Fitting a minibinder to a carboxymuconolactone decarboxylase-like protein

How does a small helical protein grip a surface where greasy side chains sit beside charges and exposed backbone? It must cover the nonpolar patches without stranding polar groups that were content in water. That is the problem posed by our target, a carboxymuconolactone decarboxylase-like domain-containing protein.

The target sequence: MSGTHDPHFPDHTIDSAPPAARRTMEAMARKQGGRVPSAVARLATSPETLGGFLQASAAFESSTLDPLSREVVVMTMATRNACHICVEMHTARLVALDAAPELVTALRTPGEQPLADERLEGVRRFTLTALETAGAVGDEALQDFLSLGYTARNALEVVLGIGAYTMSTLANRMTGAPVDAVPV

The starting binder, 69 residues long: SEELKKKYQGSPEQRYLQLYYLLANIASEEEVEKAIKVFKKLALKYGATEKQFEKKLNTVLYLVEEANK

A model of the two together, with the target as the first chain:
Amino acid sequence: MSGTHDPHFPDHTIDSAPPAARRTMEAMARKQGGRVPSAVARLATSPETLGGFLQASAAFESSTLDPLSREVVVMTMATRNACHICVEMHTARLVALDAAPELVTALRTPGEQPLADERLEGVRRFTLTALETAGAVGDEALQDFLSLGYTARNALEVVLGIGAYTMSTLANRMTGAPVDAVPV
Amino acid sequence: SEELKKKYQGSPEQRYLQLYYLLANIASEEEVEKAIKVFKKLALKYGATEKQFEKKLNTVLYLVEEANK
């Protein structure tokens, strides 16, 4: 039965994917209870893109930026790039982290109001400034970010997150990857 | 619901994503109660306390209400 079909970016199986992607897909299936998420399955059309994203996201997840700040960076990317699947996947991560419901809602529907948490708003603004200026954030923006207790190392880790989640948000939109949930 | 249990016994993130999606799309209060019961049993089976599940459930319910606006 064809629910979500894309003739150029199919939901690859381990057998249908280019051979270079198979070990990665097998590893992902073991972590996910025998399943390959649809976003991974479609991204496997380019083993290089799949591998590059997974390496960058793993580096970001092991960085010194704290977990909640990392999810703020990712949600900022997901909403800015209008990646619905990314918004839903990272909403679930925020729920698993016990993020306050008000924070989750604010991240899902960004507006003119700052986040209530000054530090998290600081990393959201810094992420947007880095994107808007292509890295030419200026002394004032950098000092504001550092004054909130972030480090220069964290500033570069924001860049790492931007790179990783530019890849996934653009790819998920291009491939039309669905949320892996039982449809109504 | 045995099929849902087999399908979504993965990570906590996947279970709460699935619960959110189901609740956002179910019209019947009875089906909502069934879905919550299934996911509560799964959460407890995989090590969550009732308090931890209830906290996450309340967040999911809040988000469902916001999405229905």

Every structure and outcome here is a computational prediction, with no experiment behind it. The binder meets the target mainly through its second and fourth helices. Each step swaps binder residues in the parent, the best design so far.

What happens if Pro12 and Lys56 both go to Ala? Pro12 makes no steady contact, while Lys56 lies against target Val95 and Ala96 and forms a salt bridge with Asp98. The variant is expected to be a weaker binder, and no reliable pose emerges. Alanine cannot supply lysine's reach or charge, a plausible cause, though the swaps are not separated.

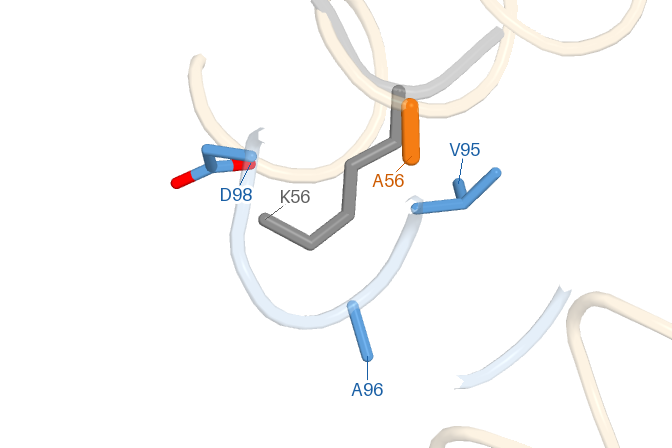
Lys56 to Ala beside target Val95, Ala96 and Asp98, with the old side chain gray, the new one orange and target residues blue. Each close-up shows one of several predicted models, with close polar atoms joined by dashes; only those that persist from model to model count as bonds in the text.

What about Leu4 to Gln, Leu17 to Glu, Gln18 to Met and Leu63 to Lys? Leu4 has no regular partner. Leu17 touches target Glu88 and Val179, Gln18 touches target Ala181 and hydrogen-bonds to the Val182 backbone, and Leu63 rests on target Val104. The set is predicted to destabilize the complex, leaving the pose uncertain. Putting charges on nonpolar contacts and removing a hydrogen-bonding group could both be costly.

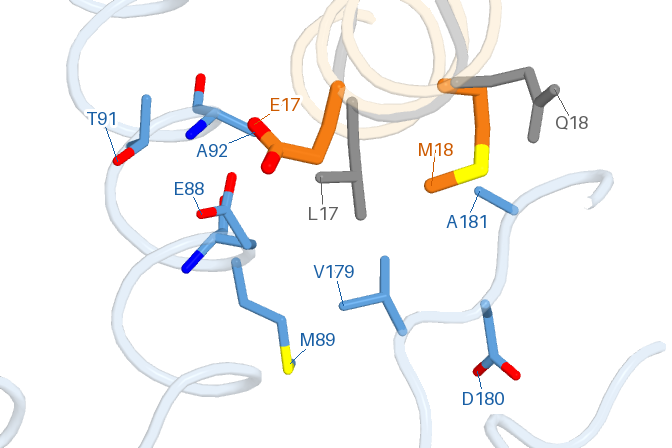
Leu17 to Glu and Gln18 to Met, overlaid on the parent's pose near target Glu88, Val179 and Ala181.

Does Leu4 to Pro matter, at a first-helix position with no lasting target contact? Predicted binding is about the same, and the parent stays. Pro4 finds no partner either, although binder Gln14 gains a hydrogen bond to target Gln32. Proline may be tolerated because it sits near the start of the helix.

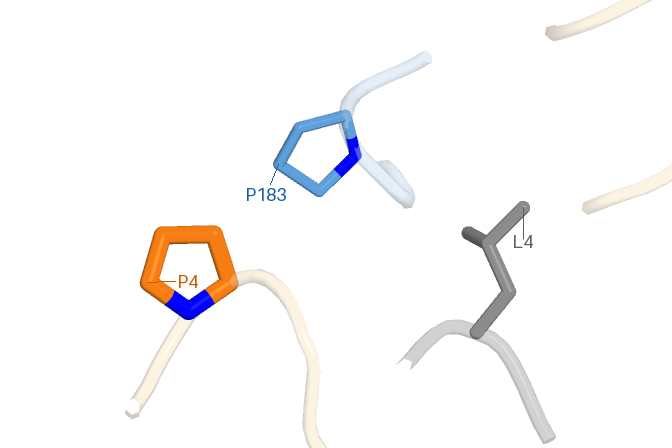
Leu4 to Pro near target Pro183, with the parent overlaid on the variant's pose.

How does Thr59 to Met fare, where threonine leans on target Pro101? This single swap is expected to give a weaker binder. With no dependable pose we can only infer why: the longer side chain may not fit where the fourth helix approaches the target.

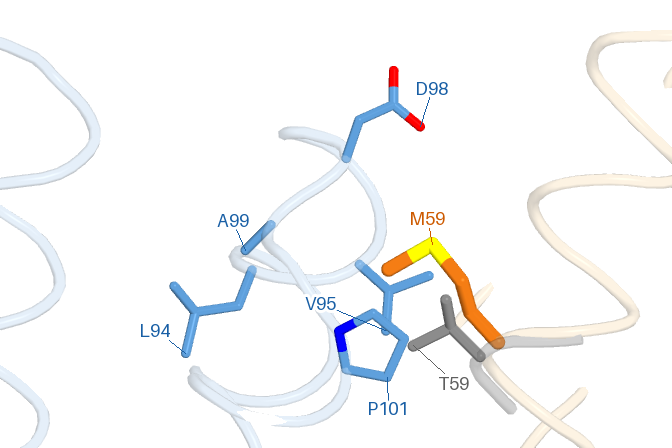
Thr59 to Met near target Val95, Asp98 and Pro101.

What follows from Gln18 to His, Tyr20 to Glu, Tyr21 to Leu and Glu66 to Leu? Gln18 bonds to the target's Val182 backbone and Tyr21 covers target Ala181; Tyr20 grazes target Glu88 and Arg108, and Glu66 grazes Thr105. Together they are predicted to destabilize the complex, and its arrangement is unresolved. Disturbing the hold on the target's tail is one possible reason.

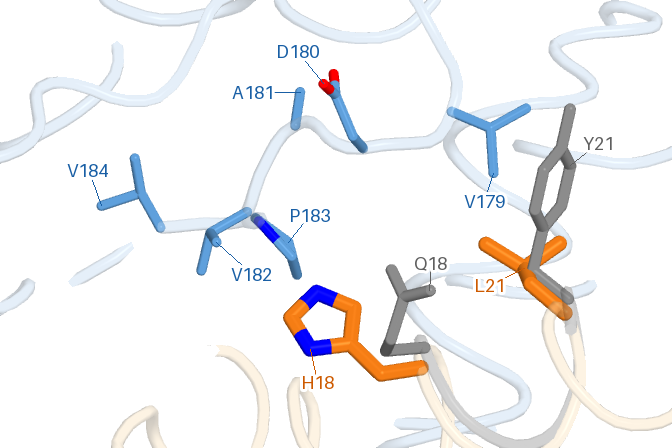
Tyr21 to Leu and Gln18 to His beside the target stretch from Val179 to Val184.

And Lys56 to Arg, at the contact with target Val95, Ala96 and Asp98? The result is expected to be a stronger binder and becomes the parent. Arginine keeps the packing and salt bridge and adds a hydrogen bond to the target's Ala96 backbone. Its broad guanidinium group probably serves a carboxylate and a carbonyl at once. Binder Tyr16 also gains contact with target Ala96, and binder Lys55 bonds to the target's Asp98 backbone.

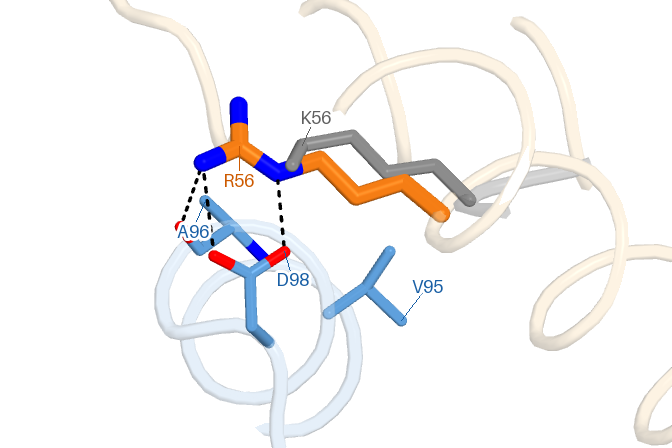
Lys56 to Arg with target Val95, Ala96 and Asp98.

What do Lys5 to Ile and Val38 to Ile do, when neither old residue steadily touches the target? They are predicted to stabilize the complex, and both are carried forward. The isoleucines make no steady target contact either, so the interface offers no explanation; better packing within the binder is a guess.

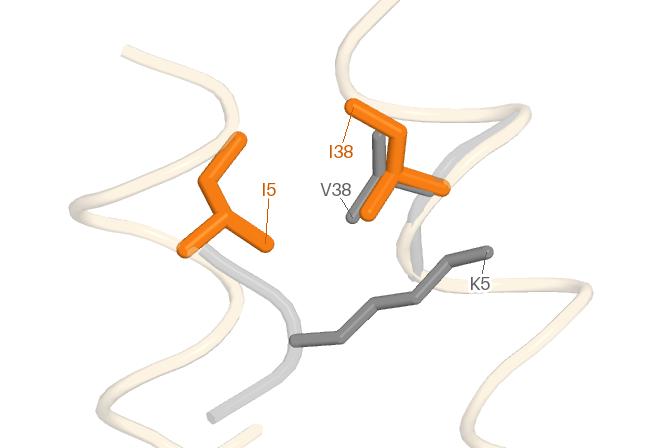
Lys5 to Ile and Val38 to Ile, with the parent overlaid on the variant's pose and no target residue close enough to draw.

Where do Leu4 to Phe, Glu13 to Gln, Lys55 to Glu and Val60 to Thr lead? Leu4 is unengaged, Glu13 touches target Ala92 and now forms a salt bridge with Arg93, Lys55 meets target Asp98, and Val60 meets target Val95. We expect a much weaker binder, with no trustworthy pose. Glu55 could repel target Asp98 and Thr60 makes a greasy contact more polar, but no swap is isolated.

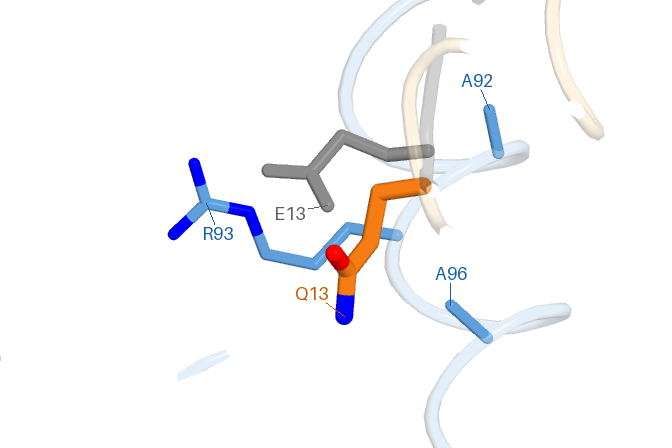
Glu13 to Gln, overlaid on the parent's pose near target Ala92, Arg93 and Ala96.

What if Glu13 to Gln comes instead with Ser11 to Tyr, Tyr20 to Arg and Leu63 to Met? Glu13 pairs with target Arg93, Ser11 brushes target Lys31 and Gln32, Tyr20 brushes target Glu88 and Arg108, and Leu63 sits on target Val104. This combination is predicted to destabilize the complex greatly. Tyr11 gains target Gln32 and Met63 adds target Thr91, but Gln13 only skims the surface, and Arg20 pairs with target Glu88 while approaching the positive Arg108. Several contacts with the target's tail also vanish, so the new ones may come at the expense of overall fit.

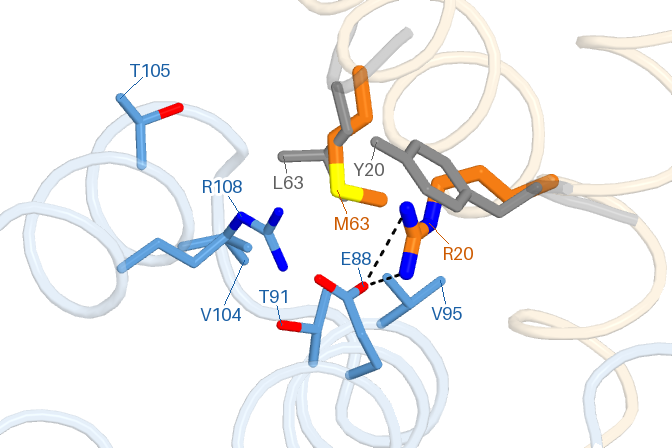
Leu63 to Met and Tyr20 to Arg among target Glu88, Thr91, Val104 and Arg108.

How about Glu13 to Gln with Lys37 to Glu, Val60 to Ile and Asn68 to Lys? Of these, only Glu13, at target Ala92 and Arg93, and Val60, at target Val95, make steady contact. This design is expected to be a stronger binder, and all four swaps enter the parent. Gln13 hydrogen-bonds to target Arg93 and the Met89 backbone, while Ile60 keeps the valine contact. An amide can donate as well as accept hydrogen bonds, which may help, although Gln13 did not rescue the earlier combinations.

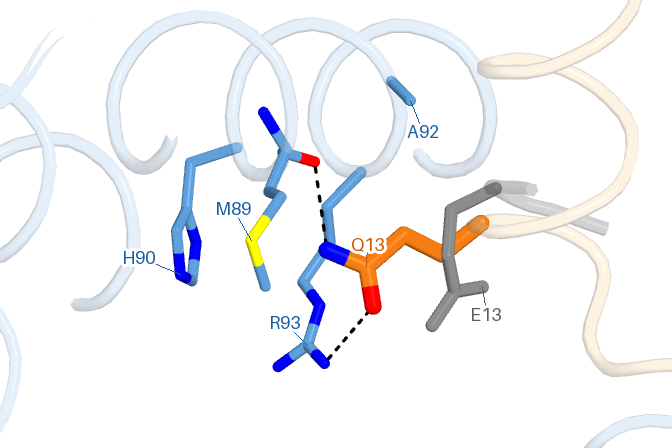
Glu13 to Gln with target Met89, His90, Ala92 and Arg93.

What comes of Tyr20 to Leu, where the ring only just reaches target Glu88 and Arg108? The swap is predicted to stabilize the complex and is kept. Leu20 lightly touches target Glu88 and Thr91, too little to explain the gain. A smaller, neutral side chain may simply sit more easily here.

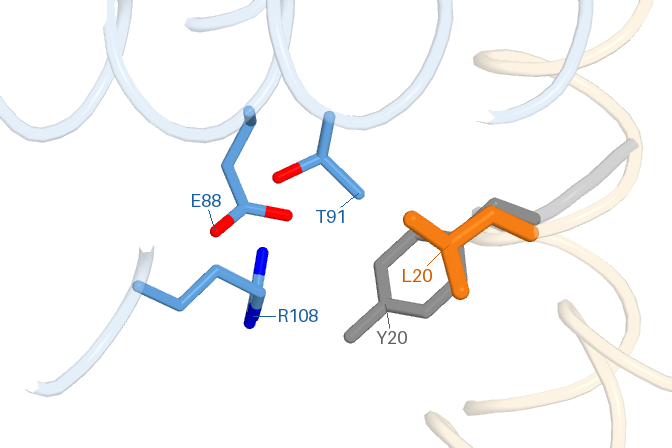
Tyr20 to Leu near target Glu88, Thr91 and Arg108.

What is the effect of Gly10 to Lys, Tyr21 to Phe, Arg56 to Ala and Thr59 to Ala? Gly10 lies in a loop without a partner, Tyr21 covers target Ala181, Arg56 engages target Val95, Ala96 and Asp98, and Thr59 touches target Pro101. A far weaker binder is expected, and no convincing pose is found. Losing the arginine's bonds is a likely contributor, though any of the four could matter.

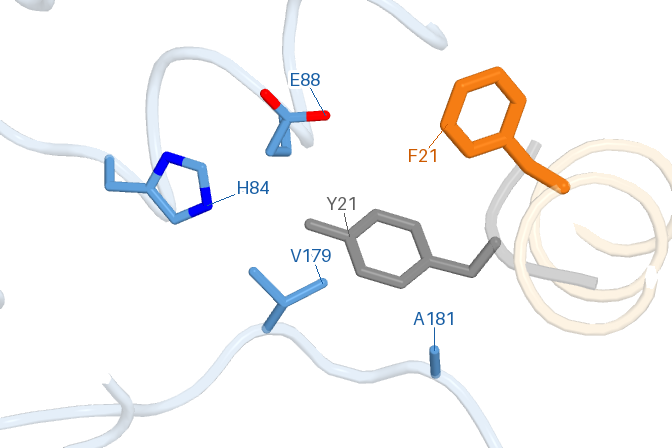
Tyr21 to Phe, overlaid on the parent's pose near target His84, Glu88, Val179 and Ala181.

How do Ala24 to Lys and Leu42 to Ile fare, neither starting with a steady target contact? The pair is predicted to destabilize the complex. Ile42 stays off the interface, while Lys24 forms a salt bridge with target Glu88 but comes close to Arg108. Repulsion may outweigh attraction.

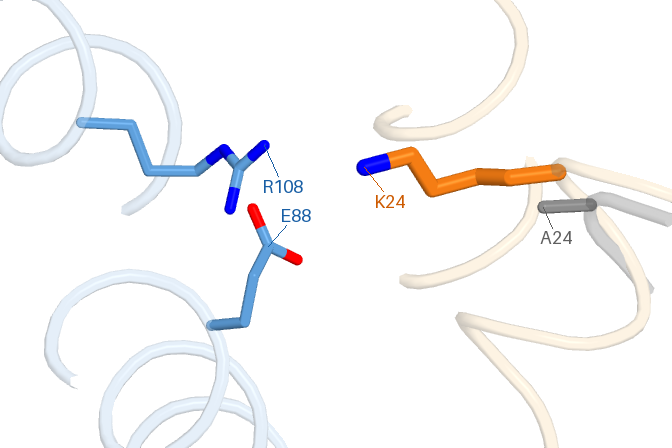
Ala24 to Lys with target Glu88 and Arg108.

What does Gln13 to Glu do alone, given glutamine's bonds to target Arg93 and the Met89 backbone? The variant is expected to be a much weaker binder. Glu13 loses steady contact and the pose shifts: binder Tyr16 leaves target Val95 and Ala96, and the first helix meets target Thr24, Arg30 and Gln55. A carboxylate cannot donate to a backbone carbonyl, which suggests that the amide helps anchor this parent.

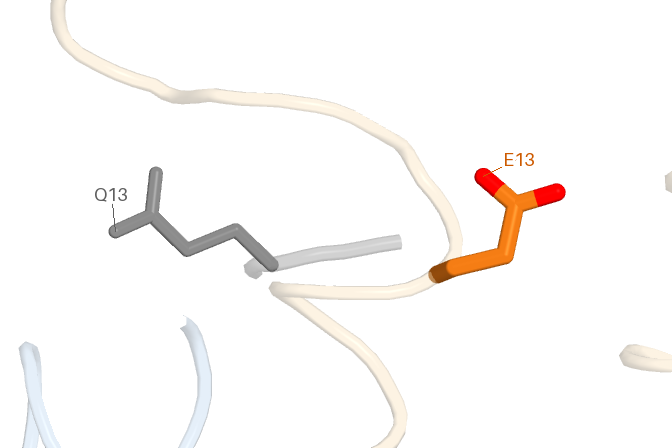
Gln13 to Glu, with the parent overlaid on the variant's pose and no target residue near enough to draw.

What if that same Gln13 to Glu, at target Met89 and Arg93, is joined by Leu4 to Glu, at an unengaged position? Together they are predicted to destabilize the complex severely. The binder sits differently, with Glu4 on target Gln55 and Ala58 and Glu13 without a partner, again consistent with a lost anchor.

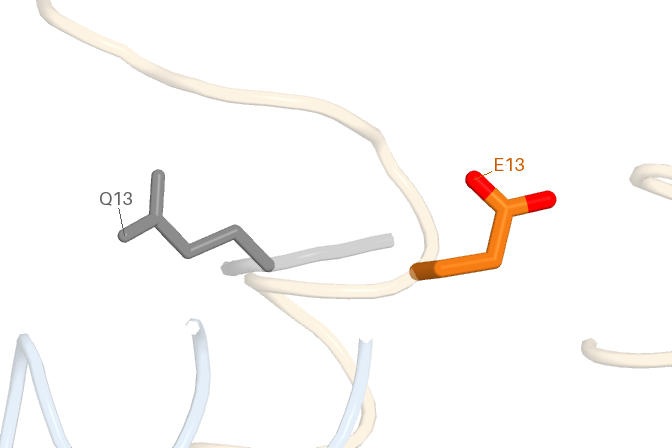
Gln13 to Glu, with the parent superimposed on the variant's pose and no target residue within drawing range.

What about Ala24 to Lys by itself, where alanine has no steady partner? It is expected to make a weaker binder. Lys24 again bridges to target Glu88 close to Arg108. The lysine is thus enough to cause a loss, probably because it cannot reach the acid without nearing the positive charge.

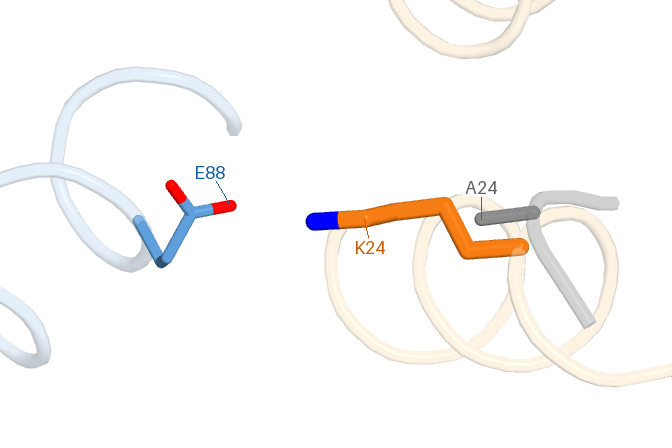
Ala24 to Lys with target Glu88.

And Gln13 to Glu with Lys45 to Glu, the first bonded to target Met89 and Arg93, the second away from the interface? These swaps are predicted to destabilize the complex. Glu13 stays against target Ala92 and Arg93 but lacks glutamine's hydrogen bonds, and binder Gln14 loses target Gln32. The contacts do not show why the loss is smaller than with Glu13 alone.

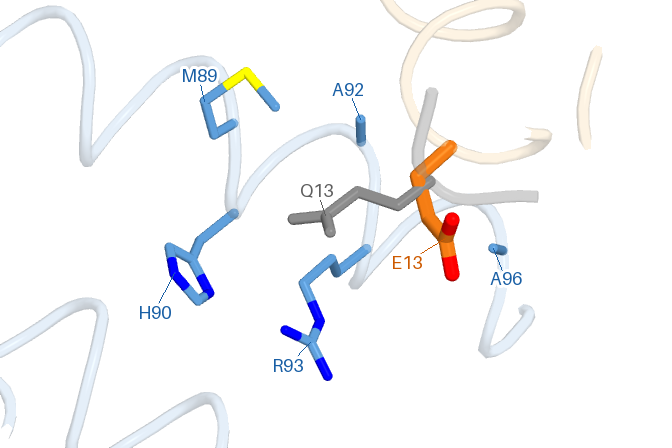
Gln13 to Glu with target Met89, Ala92, Arg93 and Ala96.

The best design carries Ile5, Gln13, Leu20, Glu37, Ile38, Arg56, Ile60 and Lys68. It is expected to be a far stronger binder than the start, with a confidently modelled interface.

Its sequence: SEELIKKYQGSPQQRYLQLLYLLANIASEEEVEKAIEIFKKLALKYGATEKQFEKRLNTILYLVEEAKK

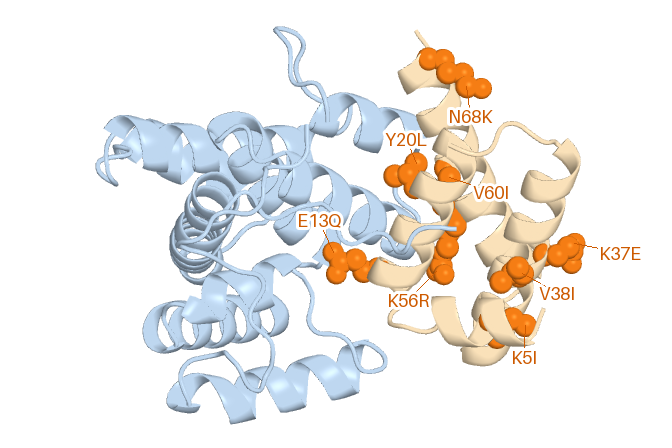
The whole final complex, with the target pale blue, the binder pale orange and side chains that differ from the start as orange spheres.

So what does this target want? The predictions favor polar groups that reach its backbone as well as its side chains: binder Arg56 at target Ala96 and Asp98, and, in the later parents, binder Gln13 at target Met89 and Arg93. Nonpolar packing surrounds them, with binder Tyr16 and Ile60 on target Val95, Leu63 on Val104, and Thr59 and Tyr62 on Pro101. Binder Leu17, Gln18 and Tyr21 hold the target's tail from Val179 to Val182, though none was tested alone.

The predictions also favor leucine over tyrosine at binder position 20. They argue against methionine at 59, against returning 13 to glutamate, and against a positive charge placed near both target Glu88 and Arg108, where a salt bridge comes with a like-charged neighbor.